Edits to a minibinder against UPF0260 protein GJ654_18440

A tryptophan in a loop was the most distinctive residue of the site on the target, UPF0260 protein GJ654_18440 from Rhodoblastus acidophilus. Near it lay a strand that paired with the starting 63-residue minibinder, and farther along was a helix mixing hydrophobic and acidic side chains. All structures and changes in binding described here were computed, not measured.

Target sequence: MARKGEKFWVDRSLADFSKSEWESLCDGCGRCCLVKLQDEDTGEIYFTDVGCRLLDAAKARCADYGHRSRRVTDCIRLDPESASSLTWLPPTCAYRLIGQGQDLPHWHPLVSGRKESVVEAGVSVVGRVYALEDDLSIDEQVERVVSWPGKVPRAAKGAKK

Starting binder: QRPIAAVLLRLAAGPHRVRLIEPYLARDASRPSGRVRVRTVFVQFSEEKAEELRRRARRLLAQ

This is the structural model for those sequences.
Amino acid sequence: MARKGEKFWVDRSLADFSKSEWESLCDGCGRCCLVKLQDEDTGEIYFTDVGCRLLDAAKARCADYGHRSRRVTDCIRLDPESASSLTWLPPTCAYRLIGQGQDLPHWHPLVSGRKESVVEAGVSVVGRVYALEDDLSIDEQVERVVSWPGKVPRAAKGAKK
Amino acid sequence: QRPIAAVLLRLAAGPHRVRLIEPYLARDASRPSGRVRVRTVFVQFSEEKAEELRRRARRLLAQ
Repeated sequence: MARKGEKFWVDRSLADFSKSEWESLCDGCGRCCLVKLQDEDTGEIYFTDVGCRLLDAAKARCADYGHRSRRVTDCIRLDPESASSLTWLPPTCAYRLIGQGQDLPHWHPLVSGRKESVVEAGVSVVGRVYALEDDLSIDEQVERVVSWPGKVPRAAKGAKK
Repeated sequence: QRPIAAVLLRLAAGPHRVRLIEPYLARDASRPSGRVRVRTVFVQFSEEKAEELRRRARRLLAQ
């Protein structure tokens, strides 16, 4: 929850936030949990509307599926402070915006005071996830390329002066 | 629209290697340190699916 009358994220680097501040920056949109394709010829990255297997598509958050013994040995850790991590995040993501020296948009819950503003701005994946990855074959996932997760929705534009 | 149409046409043109990037982020009190599975997959669509992808691409280009 944001501190009254103070924007703790202004002029700060991502490395300087407390854990509570860091967690509060996530807008809960769910876009980063969408499966992406990278074209080997061009190097370009495209979003799909297919969610990672842990995504709760109805709530746009990672499902806490009982952290029993999941081990993934071929995973690569994302470092949100690096430029390559910023490229993988959607253009609306607070971590990308702050890492690029920008302010939070008007619809961000820390600015609006409401979590619903993310959905109202069209930023959330709620209602827009076609399937989870475990429900589709690889071929079916690859054909699901869409443009919207890589774009800023019209309702999310228009910085207030 | 045009970038998506170009991808669909490339996929429809024959065998293609793509890298699947399957990120997930654990939202907790720690920093968002996501795990990413990156796999190179070989994709070759049937002629029926390839034609469907070409039709979808043409609709996007007509917009």

Each mutant was made from, and compared with, the best design up to that point, called the parent sequence.

F45P replaced a binder loop phenylalanine that lay against the target's Asp139, Val142 and Glu143. Predicted binding was about the same, and the parent sequence was kept. Proline made no lasting contact, but binder Tyr24 gained contacts elsewhere, which may have offset the loss.

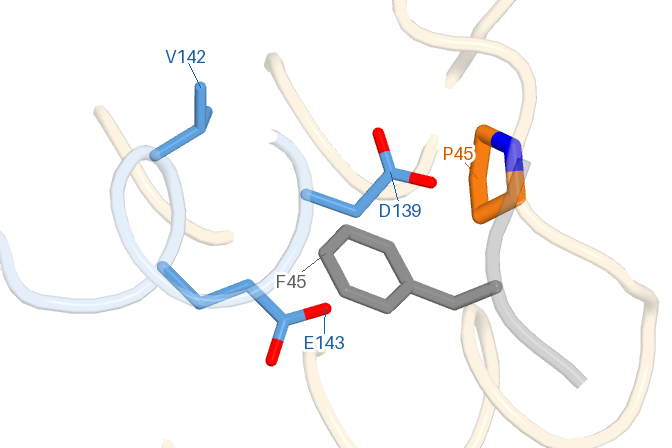
F45P beside target Asp139, Val142 and Glu143, with the old side chain gray, the new one orange and target residues blue. In every panel, a dashed line is a polar contact in that particular model; the text counts only contacts that most of the models share.

I21P/A29L/L53F changed binder Ile21, in the first strand, which made a backbone hydrogen bond with target Lys36 and packed against Lys36, Ile45 and Trp88. Ala29 and Leu53 only grazed the target. The mutant was expected to be a weaker binder, and could not be placed reliably. Proline lacks the backbone NH used in strand pairing, making I21P a plausible but unproven cause.

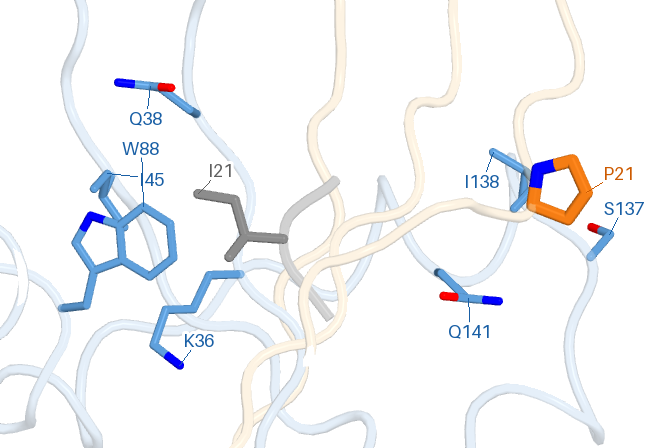
I21P overlaid on the parent pose, near target Lys36, Ile45 and Trp88.

P23A altered a proline in the same binder strand that rested on target Cys32. A weaker binder was predicted, with no dependable binding geometry. The rigid ring may have shaped the strand's end as well as providing contact.

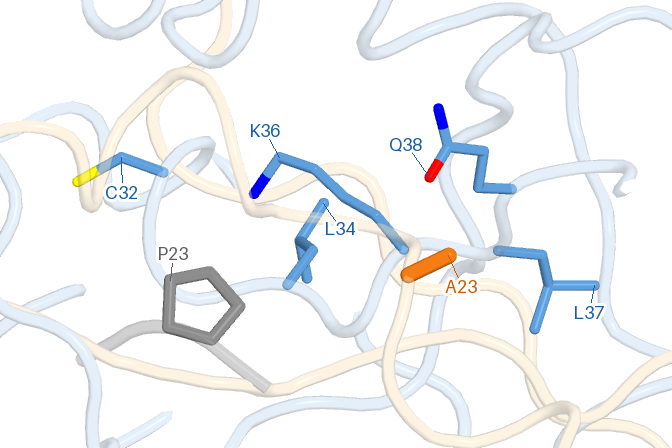
P23A overlaid on the parent pose, near target Cys32 and Leu34.

L20E put an acid in place of the binder strand leucine that packed against target Leu37 and Ile138. This mutant was expected to bind more weakly, and its position on the target was uncertain. Burying a charge among hydrophobic side chains was probably costly.

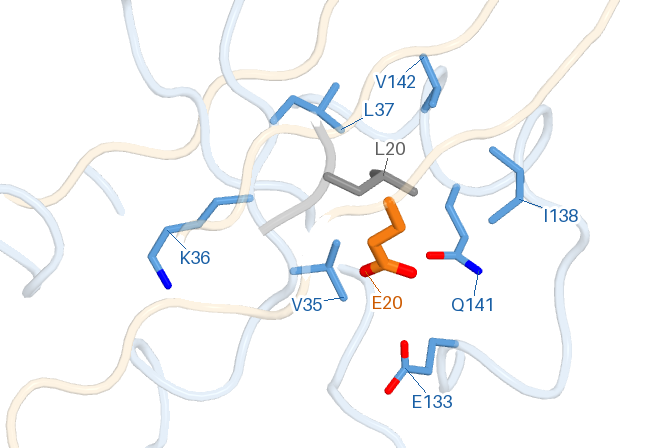
L20E overlaid on the parent pose, near target Val35, Leu37 and Ile138.

I21V shortened the binder isoleucine that touched target Lys36, Ile45 and Trp88. No real change in binding was expected, and the edit was not retained. Valine lost Ile45 but kept the other packing and the backbone bond. Being β-branched like isoleucine, it apparently suited the strand equally well.

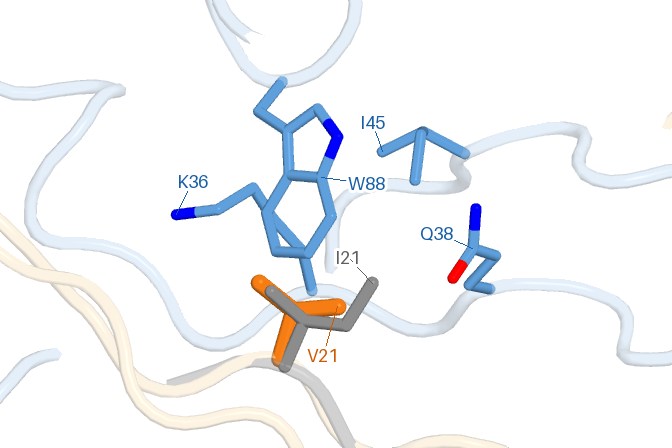
I21V beside target Lys36, Ile45 and Trp88.

S33F enlarged a binder loop serine that only brushed target Leu78. The mutant was expected to be a stronger binder and became the parent sequence. The ring reached target Leu14, Trp22 and Pro80, while binder Arg10 gained a salt bridge to target Asp41. Covering more hydrophobic surface probably helped in this pose.

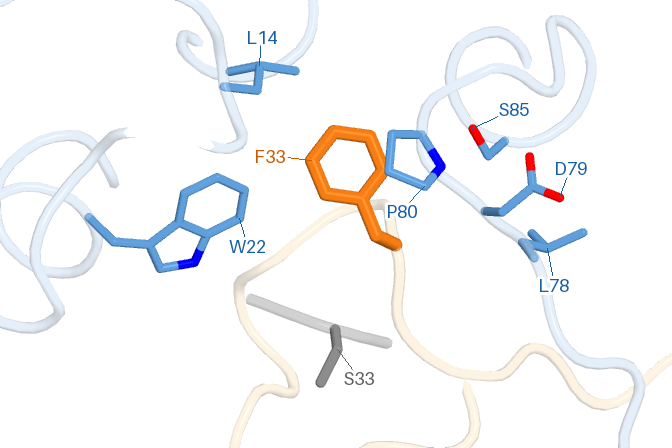
S33F near target Leu14, Trp22 and Pro80, with the old binder overlaid on the new pose.

V7F changed a valine in the binder's first helix that packed against target Tyr46. A much stronger binder was predicted, and the edit was carried forward. Phenylalanine kept Tyr46 and added target Leu37, Asp39 and Val145, apparently filling space that valine had left empty. Binder Pro3 and Arg10 also gained hydrogen bonds to target Tyr46, as did binder His16 to target Asp39, although the bridge to Asp41 was lost.

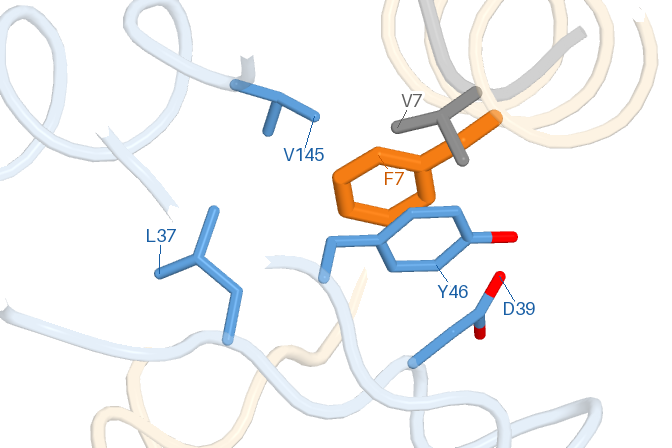
V7F among target Leu37, Asp39, Tyr46 and Val145.

R10H/R31L/L53F replaced binder Arg10, a first-helix residue that formed a salt bridge with target Asp39 and a hydrogen bond with Tyr46. Binder Arg31 and Leu53 had only marginal contact with target Trp22 and Glu143, respectively. The mutant was expected to be a much weaker binder, and no reliable complex emerged. Histidine, shorter and mostly neutral, would poorly replace arginine's bridge. However, L53F had now appeared in two mutants with this uncertainty, so the cause remained open.

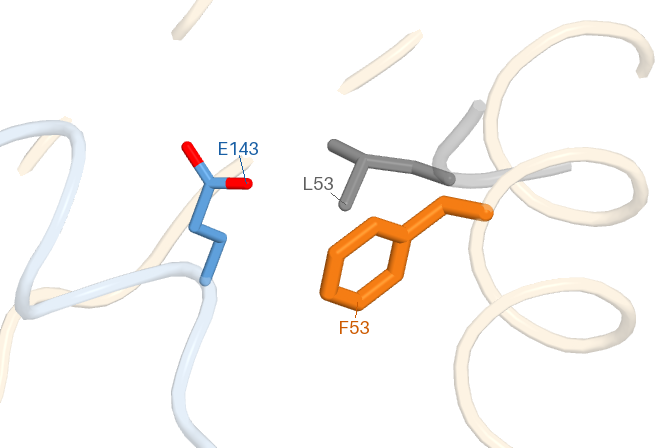
L53F overlaid on the parent pose, beside target Glu143.

Q1E/I21V/Y24S combined the earlier valine edit, beside target Lys36 and Trp88, with edits in two binder loop regions. Gln1 grazed target Ser147, while Tyr24 packed against target Ser69 and Val72 and hydrogen-bonded to the Ser69 backbone. Binding was expected to be weaker. Glu1 and Val21 kept their predecessors' contacts, but Ser24 made no persistent one, and binder Val36 lost target Trp88. Since I21V alone had been neutral, these losses or the added charge were likelier explanations, though none was isolated.

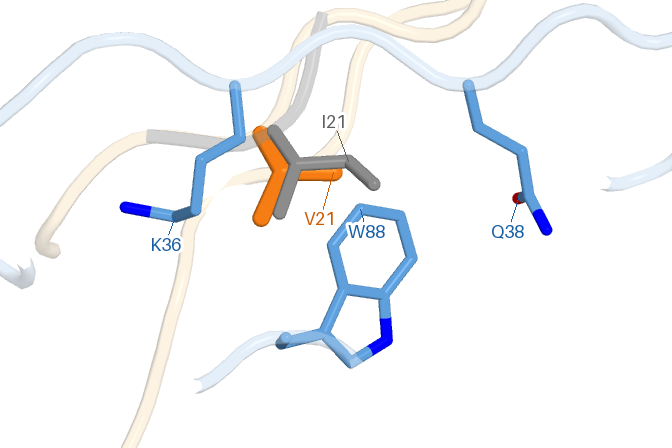
I21V beside target Lys36, Gln38 and Trp88.

L53R changed the leucine in the binder's second helix that just reached target Glu143. The prediction was for a weaker binder. Arginine formed a salt bridge with Glu143 and a hydrogen bond to the target's Asp139 backbone, but binder Leu11 and Val43 lost target Val142, and binder Leu20 lost target Val35. The polar gains seemingly did not repay the disturbed hydrophobic packing.

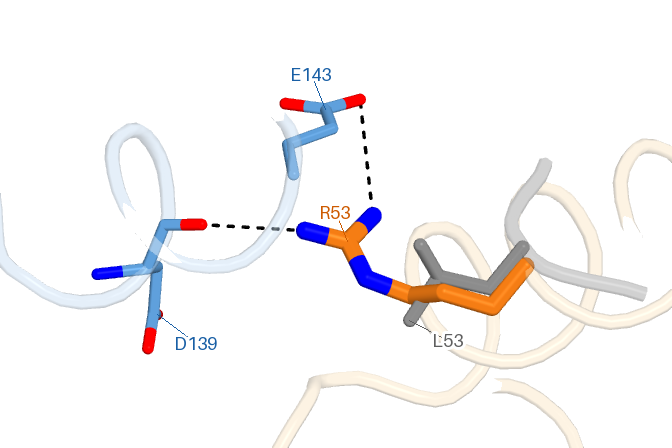
L53R beside target Asp139 and Glu143.

L20F enlarged the binder leucine lying against target Val35, Leu37 and Ile138. The mutant was expected to bind about as well as the parent sequence, which stayed. The ring added target Gln141 and Val142, while binder Val43 lost Val142 and binder Arg37 lost a salt bridge to target Asp74. Taken with L20E, this suggested that hydrophobic character mattered more here than size.

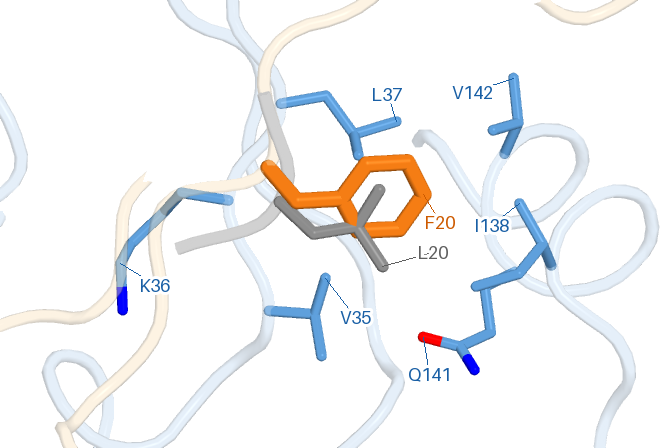
L20F among target Val35, Leu37, Ile138, Gln141 and Val142.

A26S/F33S/F45P edited binder loops. Ala26 had no regular contact, Phe33 by now lay against target Trp22, Leu78, Pro80, Leu86, Leu89 and Tyr95, and Phe45 touched target Asp139 and Val142. Predicted binding scarcely changed, and the edits were dropped. Ser26 and Pro45 held no contacts, while Ser33 touched target Arg77 and Leu78. The binder shifted, bringing its Pro23 onto target Ile76 and its Gly34 into a backbone bond with target Arg77, which may have compensated for the missing rings.

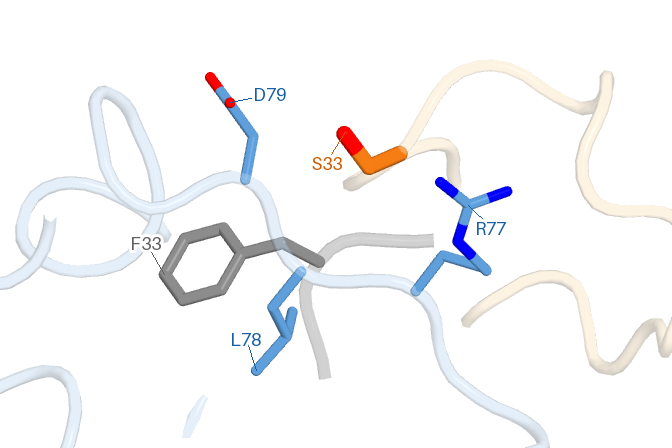
F33S near target Arg77, Leu78 and Asp79, with the old binder overlaid on the new pose.

I4L swapped the binder's first-helix isoleucine, which packed against target Val145, Val146 and Ser147, for its isomer. Binding was expected to be essentially unchanged, so the parent sequence stood. Leucine touched the same residues, suggesting that this spot accepted either shape.

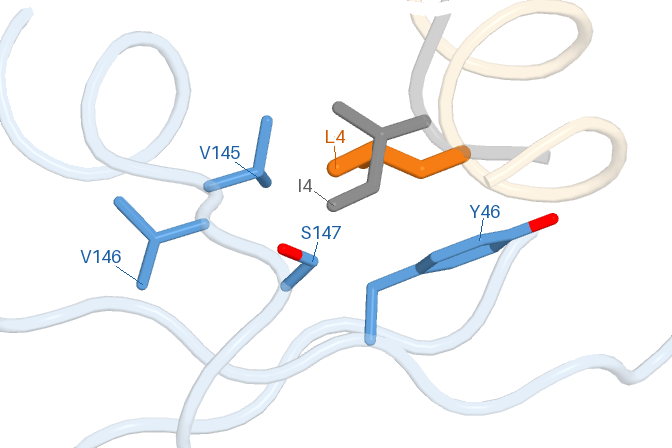
I4L beside target Val145, Val146 and Ser147.

Y24E/F33S/V43I replaced binder Tyr24, against target Ser69 and Val72, and Phe33, on the patch around target Trp22. It also lengthened Val43, which touched target Val142 from the binder's second strand. This mutant was expected to be a stronger binder and took over as the parent sequence. Ile43 kept Val142, while Glu24 and Ser33 made no lasting contacts. The binder shifted again, with its Pro23 on target Ile76, its Pro32 on target Cys75, and its Gly34 backbone bonding to target Arg77 instead of Leu78. Phe33 thus seemed useful only in the earlier arrangement. The contacts did not clearly explain the gain, and no single edit could be credited.

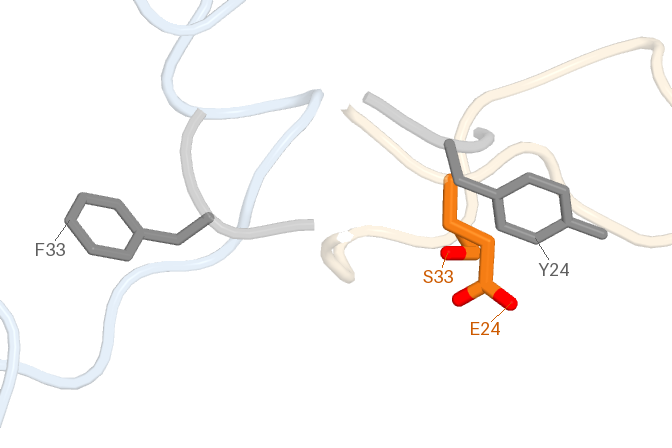
F33S and Y24E, with the old binder overlaid on the new pose and no target residue near enough to draw.

V36R changed a valine in the binder's second strand that packed against target Ile76 and Trp88. A weaker binder was expected. Arginine kept Trp88 but lost Ile76, and binder Pro32 left target Cys75. A long, charged side chain probably fitted this hydrophobic spot less well.

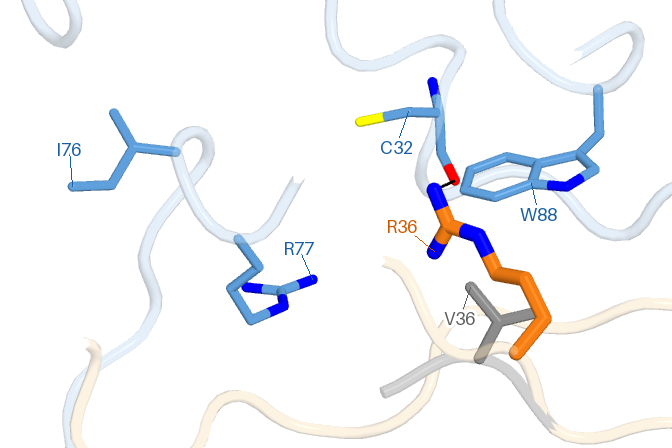
V36R near target Ile76, Arg77 and Trp88.

R56P replaced the arginine in the binder's second helix that hydrogen-bonded to the backbone of target Glu143 and Val145. The mutant was expected to be a far weaker binder. Proline made no stable contact and the binder moved. Besides removing those bonds, it probably distorted the helix.

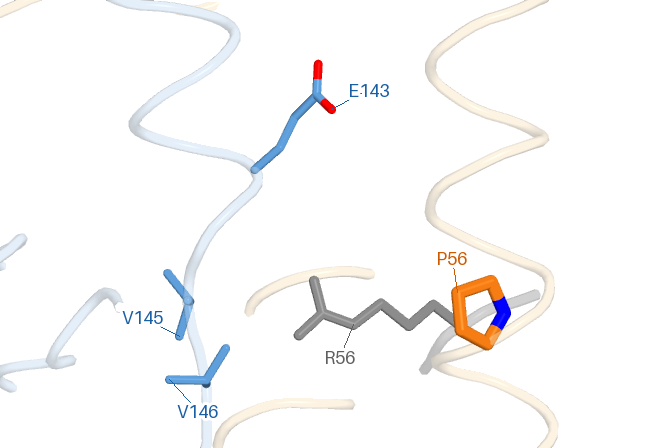
R56P near target Glu143, Val145 and Val146.

F7I exchanged the binder ring lying among target Leu37, Asp39, Tyr46 and Val145 for a branched side chain. Weaker binding was predicted. Isoleucine kept Asp39 and Tyr46 but missed Leu37 and Val145, suggesting that, like valine, it lacked the reach to span this pocket.

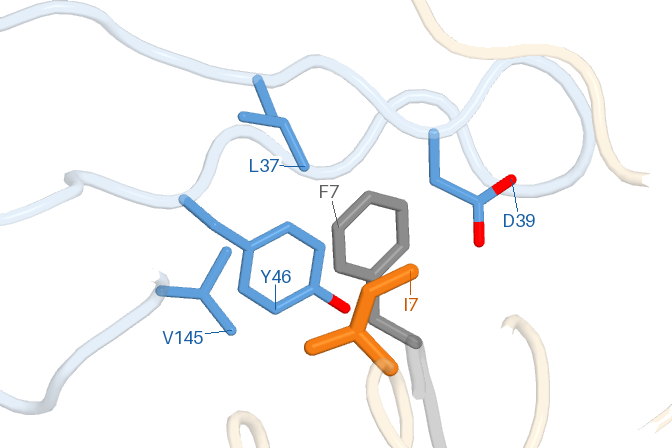
F7I among target Leu37, Asp39, Tyr46 and Val145.

The best design overall was the Y24E/F33S/V43I mutant. With position 33 back to serine, it differed from the start by V7F/Y24E/V43I. It was expected to be a much stronger binder than the starting design, and its interface was modelled with confidence.

Final binder: QRPIAAFLLRLAAGPHRVRLIEPELARDASRPSGRVRVRTVFIQFSEEKAEELRRRARRLLAQ

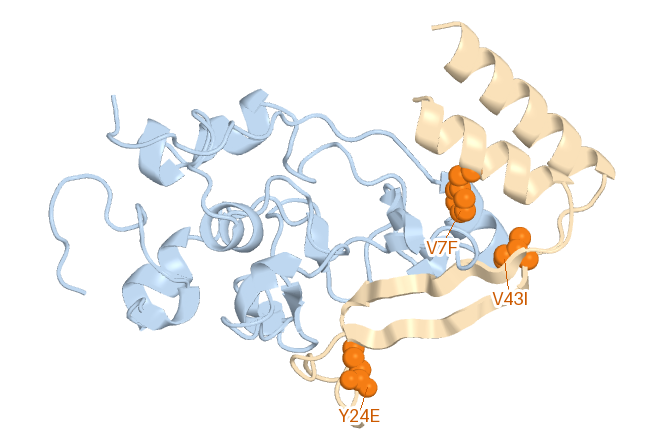
The final complex, with the target pale blue, the binder pale orange and the side chains that differ from the start as orange spheres.

The predictions favored a binder with phenylalanine at position 7, spanning target Leu37, Tyr46 and Val145, and a first strand paired with the target's Lys36, Gln38 and Glu40. They favored hydrophobic side chains at binder positions 20 (leucine or phenylalanine, against target Leu37 and Ile138), 21 (isoleucine or valine, against target Trp88) and 36 (valine, against target Ile76 and Trp88), along with proline at 23. Binder Arg56 was worth keeping for its bonds to the target backbone, as was, less certainly, Arg10 opposite target Asp39. Position 4 accepted leucine or isoleucine, while rings at 24, 33 and 45 were dispensable in some combinations. The predictions disfavored smaller side chains at 7, glutamate at 20, arginine at 36 or 53, and proline at 56 or, probably, 21.